Student: How does a helical minibinder grip a site where exposed aromatic and aliphatic side chains lie among polar loops? It has to cover greasy surface without stranding hydrogen-bonding groups. The target is a CENP-V/GFA domain-containing protein from Burkholderiaceae.

Target: MLRTYRGGCHCQSVRFEAQIDFSEGTVKCNCTFYSKAWLWLVNVRPEAFRLLTDENALMVYRGKNPFAHHPFCKRCGVHVFDRVDMPNETGFRYVNINIMCIDDLNVDEALSAPIVYVNGLQNDWSNPPSETRHL

Starting binder: MKRRFRRLERRFKRLASKPFPEDDAGLWLYTEFRILRRKYRKSTNPEDGEELLSEMEEILDEKEKVQKVLKRLEKKKKKKRKN

Backbone model:
């Protein structure tokens, strides 16, 4: 069921509002960045995501993927969300939300569909990783 | 419907066998396809099945466009490093 959620970083300098349907699934990846940041993610379209605070509260890490932006709170360091922006030919954009940043998270609701485990480290999009207990 | 589904699965396997230049690239497109495929396999209503197949095809179209853009950018990086 699609619902509106609010959340933020630990120090609350970064705040957001998003429309999320957890029954469509959530994701954990053994990808190098996502495993190091230890993120449990839900994907939404940009239209379903609104930053409630000034972007000046954020710093952005950029890896080798030029379309992925990994902002984090300047004060407390928490990665609240990611943006994937595929300009030009597709206009393709996604926002990935750190689920643990959602206010008063109902864990049973967030787990209403099984977590999708993705083996990005091996570039194996057809099979989950052999080990997921540490993700 | 069954024939269209098999073609989409073969296309997914071909696209999934091509590495992205960074291990997080295209992550959500592959994840979304797998979710839609699960929903399709569980569907019993033909109209829902057709809609899910169309959504799966759209995801593969988007992923293919993403791969082409990333390939072009990787080639530009290699040329700059040689100069």
């Amino acid at each position: 069921m699609l619902r509106t959620y609010r959340g933020g970083c630990h120090c609350q300098s970064v705040r957001f509002e998003a429309q999320i349907d957890f029954s469509e699934g959530t994701v954990k990846c053994n990808c190098t960045f996502y495993s190091k940041a230890w993120l449990w993610l839900v994907n939404v379209r940009p239209e379903a995501f609104r930053l409630l605070t000034d972007e000046n509260a954020l710093m952005v890490y950029r890896g080798k993927n030029p379309f992925a932006h990994h902002p984090f709170c300047k004060r407390c360091g928490v990665h609240v969300f990611d943006r994937v922006d595929m300009p030009n030919e597709t206009g393709f954009r996604y926002v990935n939300i750190n689920i643990m940043c959602i206010d008063d998270l109902n864990v049973d609701e967030a787990l209403s569909a099984p977590i999708v485990y993705v083996n990005g480290l091996q570039n194996d999009w057809s099979n989950p990783p052999s080990e997921t207990r540490h993700l | 419907m069954k024939r269209r589904f098999r073609r989409l699965e073969r296309r997914f396997k071909r696209l999934a066998s091509k590495p992205f230049p960074e291990d997080d690239a295209g992550l959500w497109l592959y994840t979304e396809f797998r979710i839609l495929r699960r929903k399709y396999r569980k569907s019993t209503n033909p109209e829902d099945g057709e809609e899910l197949l169309s959504e799966m095809e759209e995801i593969l179209d988007e992923k293919e466009k993403v791969q082409k853009v990333l390939k072009r950018l990787e080639k530009k990086k290699k040329k700059k490093r040689k100069n």

Tutor: Shape and polarity both need attention. Every structure and binding effect here is computed, not measured. All mutations are in the binder, and each mutant is compared with the parent sequence, the best design so far.

Student: In helix 2, Trp28 lies against target Leu41 and Asn96. In helix 3, Glu62 touches target Phe92 and hydrogen-bonds to Tyr94. What does Trp28Val + Glu62Leu do?

Tutor: It is predicted to bind better and becomes the parent sequence. The binder shifts, with Val28 meeting target Phe92 and Tyr94, and Leu62 keeping the Phe92 contact. Modest hydrophobic side chains may suit this aromatic patch, though neither mutation can be credited alone.

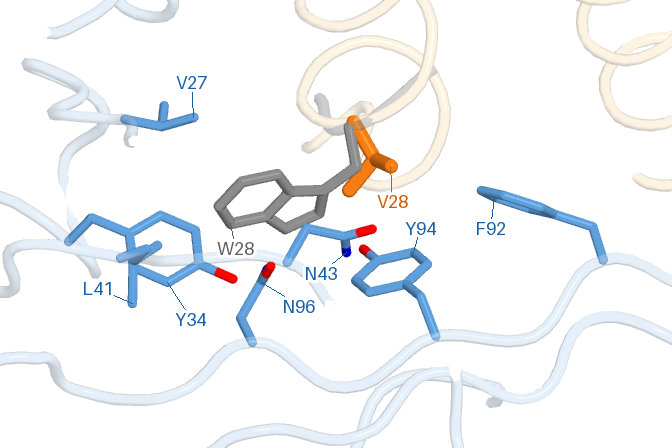
Trp28Val near target Leu41, Phe92, Tyr94 and Asn96, with the old side chain gray, the new one orange and target residues blue. Here and below, any dashes link polar atoms that lie close in one sampled model; the discussion ignores those that don't recur across predictions.

Student: Phe12 in helix 1 touches target Ser126, and Leu29 touches target Phe92. What about Phe12Tyr + Leu29Met?

Tutor: Predicted binding is reduced, so the parent sequence stays. Both contacts persist, and Tyr12 adds a hydrogen bond to the backbone of target Trp125. However, the binder's loop loses hydrogen bonds to target Lys64 and Asn65, which may outweigh that gain.

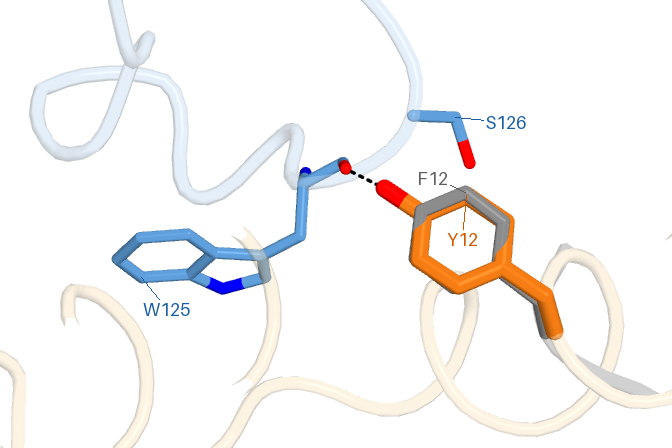
Phe12Tyr beside target Trp125 and Ser126.

Student: Val28 sits on target Phe92 and Tyr94. How does Val28Pro fare?

Tutor: It is predicted to bind far worse and is dropped. Proline reaches the same two rings, so its partners do not explain the loss. It lacks a backbone NH and restricts backbone geometry, which may disturb helix 2 here.

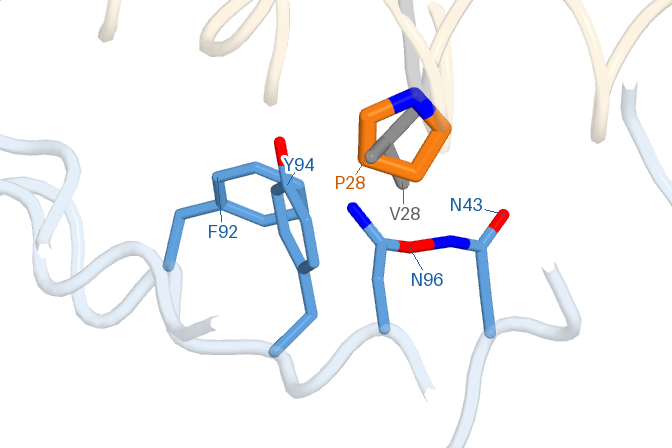
Val28Pro near target Phe92 and Tyr94.

Student: In the loop, Asp24 hydrogen-bonds to target Asn65 and, through its backbone, to Tyr94. And Asp24Asn?

Tutor: That underperforms in silico, so aspartate stays. Asn24 bonds to both partners and adds contact with target Val84, but binder Glu22 loses its hold on target Lys64. Perhaps the carboxylate helps arrange the loop.

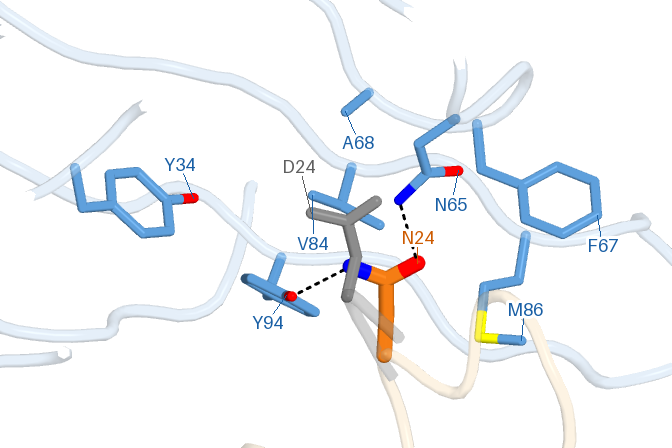
Asp24Asn among target Asn65, Val84 and Tyr94.

Student: Ala25, at the start of helix 2, touches target Phe92, while Tyr30 rests on target Trp125. What happens with Ala25Pro + Tyr30Phe?

Tutor: Predicted binding is improved, and both mutations enter the parent sequence. Pro25 meets target Asn65, Val84 and Met86, with a backbone hydrogen bond to Tyr94. Phe30 stays on Trp125, and binder Phe20 regains its starting contacts with target Asn123 and Trp125. Proline often fits a helix's first turn and may steady this junction, but its share of the gain is not isolated.

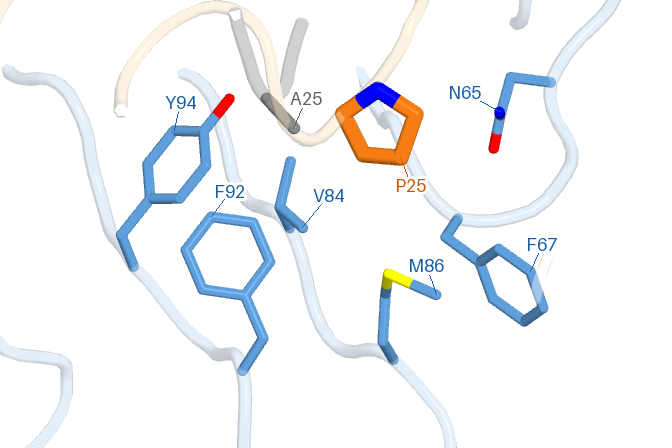
Ala25Pro near target Asn65, Val84, Met86 and Tyr94.

Student: Asp23 now hydrogen-bonds to the backbone of target Lys64 and Asn65. Arg34 bonds to the backbone of target Tyr117 and touches Ser126. How about Asp23Glu + Arg34Ala?

Tutor: The pair is predicted to be very damaging and is discarded. Glu23 keeps those backbone bonds, whereas Ala34 only grazes target Val116. Losing arginine's reach and hydrogen bond is a plausible cause, although the longer acid could also contribute.

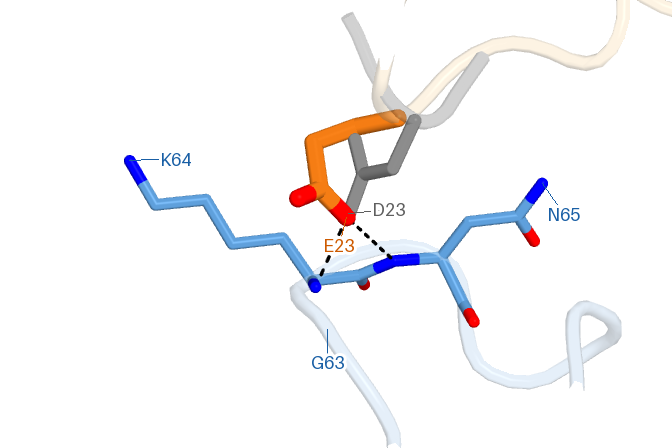
Asp23Glu beside target Gly63, Lys64 and Asn65.

Student: Phe20 lies on target Trp125 and makes a backbone hydrogen bond to Asn123, and Ile35 touches target Val116. What of Phe20Tyr + Ile35Leu?

Tutor: Predicted binding is essentially unchanged, and the parent sequence stands. Tyr20 keeps Trp125 but loses the Asn123 bond, while Leu35 spreads across target Gly25, Pro114 and Val116. These conservative swaps may simply trade small gains for small losses.

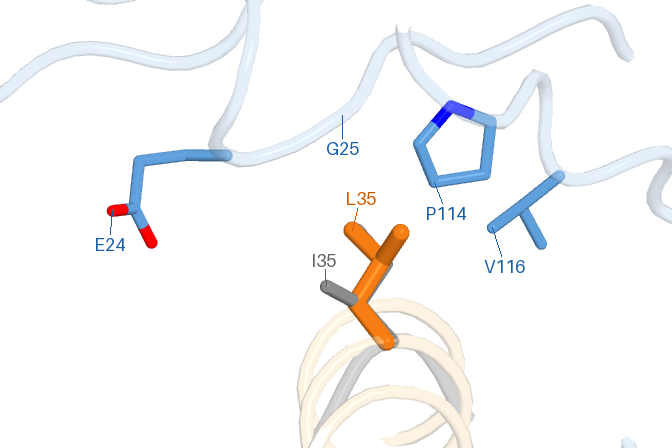
Ile35Leu near target Gly25, Pro114 and Val116.

Student: Leu70 nestles against target Phe67 and Met86. What does Leu70Tyr give?

Tutor: It is predicted to bind worse, so leucine remains. Tyr70 makes only glancing contact with either residue, and binder Asp23 loses its bonds to the target backbone. The rigid, polar-tipped ring probably fits this hydrophobic spot less well.

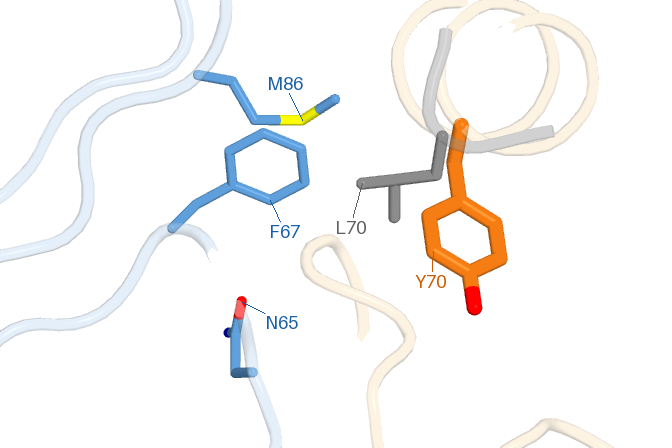
Leu70Tyr beside target Phe67 and Met86.

Student: Val28 contacts target Phe92 and Tyr94, and Glu50 has no lasting target contact. How does Val28Met + Glu50Lys compare?

Tutor: It underperforms in silico and is set aside. Met28 keeps Tyr94 but leaves Phe92 for target Asn43 and Asn96, while Lys50 also finds no steady partner. Like the original tryptophan, methionine reaches polar Asn96, suggesting that a shorter side chain fits better. An indirect effect of the charge reversal remains possible.

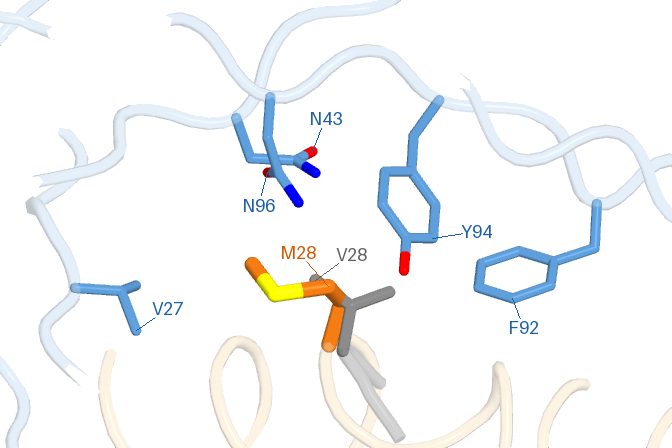
Val28Met among target Asn43, Phe92, Tyr94 and Asn96.

Student: Leu62 leans on target Phe92. What about Leu62Phe?

Tutor: Predicted binding is greatly reduced, and Leu62 stays. The binder shifts, placing Phe62 against target Val84, Pro87 and Arg93, while binder Glu22 loses contacts with target Cys31 and Thr32. The ring seems too bulky for the parent arrangement.

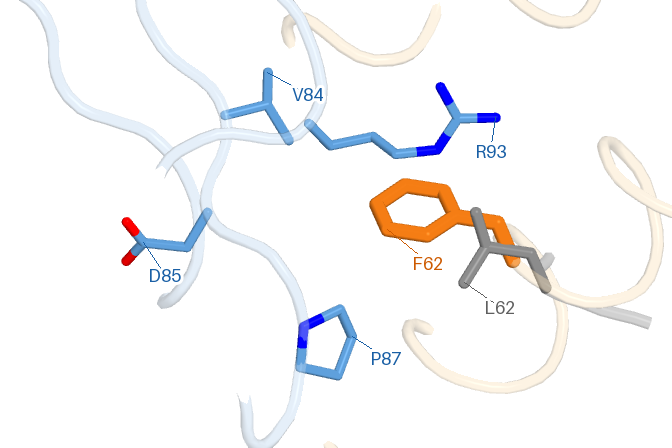
Leu62Phe near target Val84, Pro87 and Arg93, with the old binder laid onto the new pose.

Student: Asp23 holds the backbone of target Lys64 and Asn65, and Leu29 touches target Phe92. And Asp23Leu + Leu29Ile?

Tutor: This mutant is predicted to bind worse and is not kept. Ile29 still meets Phe92. Leu23 touches target Asn65 and Pro66, but its side chain cannot accept hydrogen bonds. That may be the cost, though isoleucine's weaker helix preference could matter too.

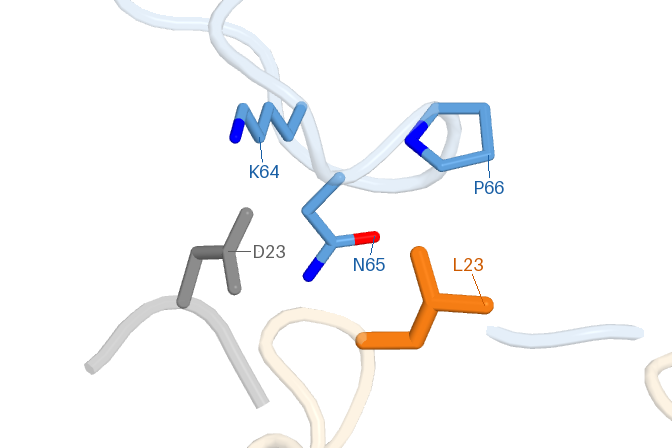
Asp23Leu near target Lys64, Asn65 and Pro66, with the old binder laid onto the new pose.

Student: Leu27 rests against target Trp125. How does Leu27Phe do?

Tutor: It underperforms in silico, leaving the parent sequence in place. Phe27 keeps Trp125 and adds target Tyr34, but binder Val28 loses target Phe92 and binder Asp23 loses packing with target Asn65. The larger ring may gain its contact by nudging its neighbours out of position.

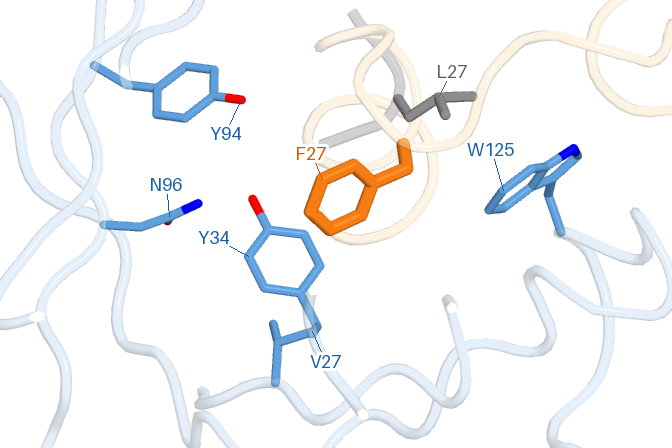
Leu27Phe near target Tyr34 and Trp125.

Student: Arg34 engages the backbone of target Tyr117 and touches Ser126, while Leu62 meets target Phe92. What follows from Arg34Glu + Leu62Phe?

Tutor: It is predicted to bind far worse, and neither mutation is carried forward. Glu34 has no stable partner, and the binder shifts, with Phe62 among target Val84, Met86, Phe92 and Tyr94. Leu62Phe alone already carries a large predicted penalty, so the cost of losing arginine cannot be read from this pair.

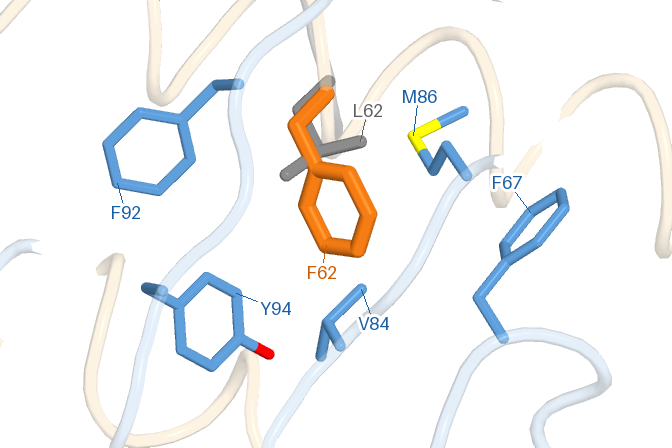
Leu62Phe among target Val84, Met86, Phe92 and Tyr94, with the old binder laid onto the new pose.

Student: Phe20 contacts target Asn123 and Trp125, and Val69 touches target Met86, Pro87, Glu89 and Thr90. What about Phe20Tyr + Val69Ile?

Tutor: The pair is predicted to be tolerated, with no clear gain, so the parent sequence stays. Tyr20 preserves both contacts, while Ile69 keeps only Glu89 and Thr90. Both mutants with Tyr20 come out about level, suggesting that either ring serves there.

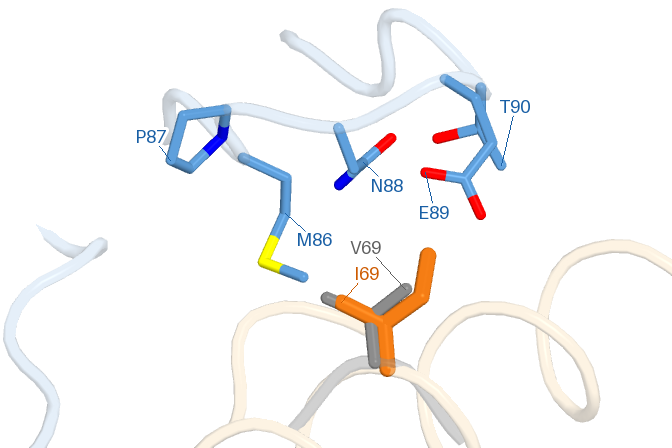
Val69Ile near target Met86, Pro87, Glu89 and Thr90.

Student: Glu22 touches target Cys31 and hydrogen-bonds to both the backbone and side chain of Thr32. Leu27 touches target Trp125. How does Glu22Arg + Leu27Met fare?

Tutor: Predicted binding is sharply reduced, and the mutant is dropped. Arg22 turns to the backbone of target Gly120 and Leu121, Met27 touches target Val118 and Trp125, and binder Asp23 loses its bonds to the target backbone. Replacing an acceptor with a long cationic donor probably disrupts the loop's anchoring, though methionine may share the blame.

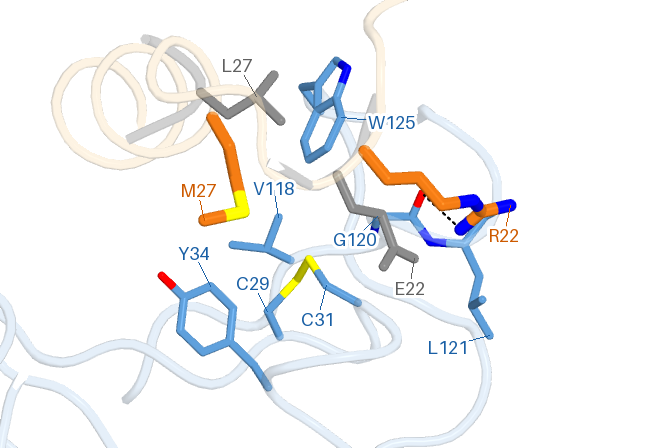
Glu22Arg + Leu27Met among target Cys31, Val118, Gly120, Leu121 and Trp125.

Student: Leu73, late in helix 3, touches target Phe67. What does Leu73Glu do?

Tutor: It is predicted to be advantageous and joins the parent sequence. Glu73 still touches Phe67, while distant binder residues Ala16 and Lys18 gain backbone hydrogen bonds to target Trp125. The local contacts do not explain the gain. Glutamate might suit a partly exposed position in this lysine-rich stretch of helix.

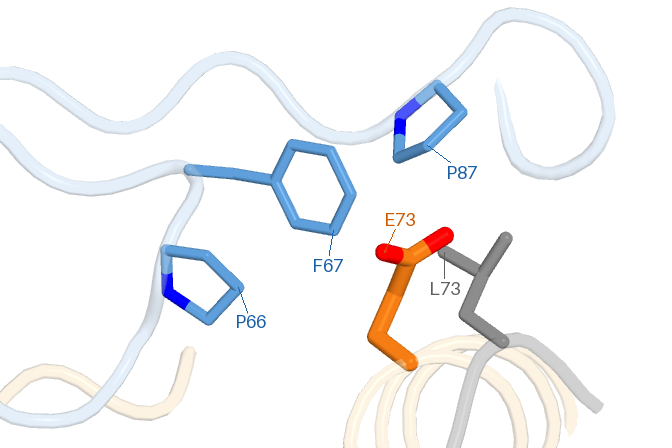
Leu73Glu near target Pro66, Phe67 and Pro87.

Student: Which design is best overall?

Tutor: The one carrying Ala25Pro + Trp28Val + Tyr30Phe + Glu62Leu + Leu73Glu. It is predicted to bind far better than the start, with a confidently modelled interface.

Final binder: MKRRFRRLERRFKRLASKPFPEDDPGLVLFTEFRILRRKYRKSTNPEDGEELLSEMEEILDLKEKVQKVLKREEKKKKKKRKN

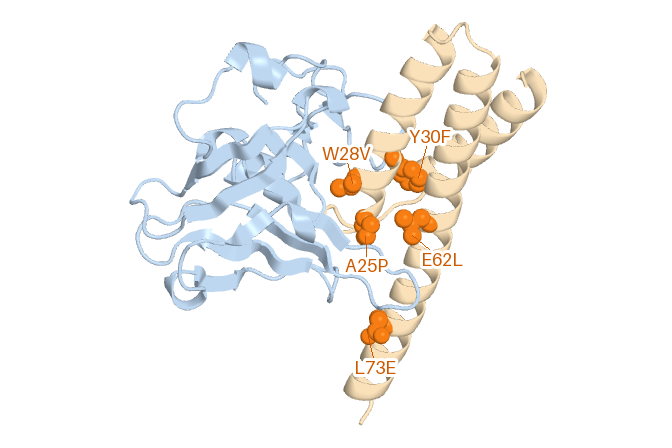
The final complex, with the target pale blue, the binder pale orange and side chains that differ from the start shown as orange spheres.

Student: So what does this target want from a binder?

Tutor: The predictions favor compact hydrophobic side chains over the patch around target Phe92 and Tyr94, supplied by binder Pro25, Val28, Leu29 and Leu62. Binder Leu27 and aromatic rings at 20 and 30 cover target Trp125, while Val69 and Leu70 meet target Phe67 and Met86. Nearby, position 73 does well with glutamate.

They also favor an acidic loop, with binder Glu22 bonding to the backbone of target Thr32 through Tyr34, binder Asp23 to that of target Lys64 and Asn65, and aspartate retained at 24. Binder Arg34 reaches the backbone of target Tyr117. The case for Glu22, Asp23 and Arg34 rests on contacts and paired mutations, so it is less certain.

The clearest things to avoid in the binder are proline at 28 and phenylalanine at 62, followed by phenylalanine at 27, tyrosine at 70 and asparagine at 24. On this target, an added contact often brings no predicted benefit when the loop's existing contacts are lost along the way.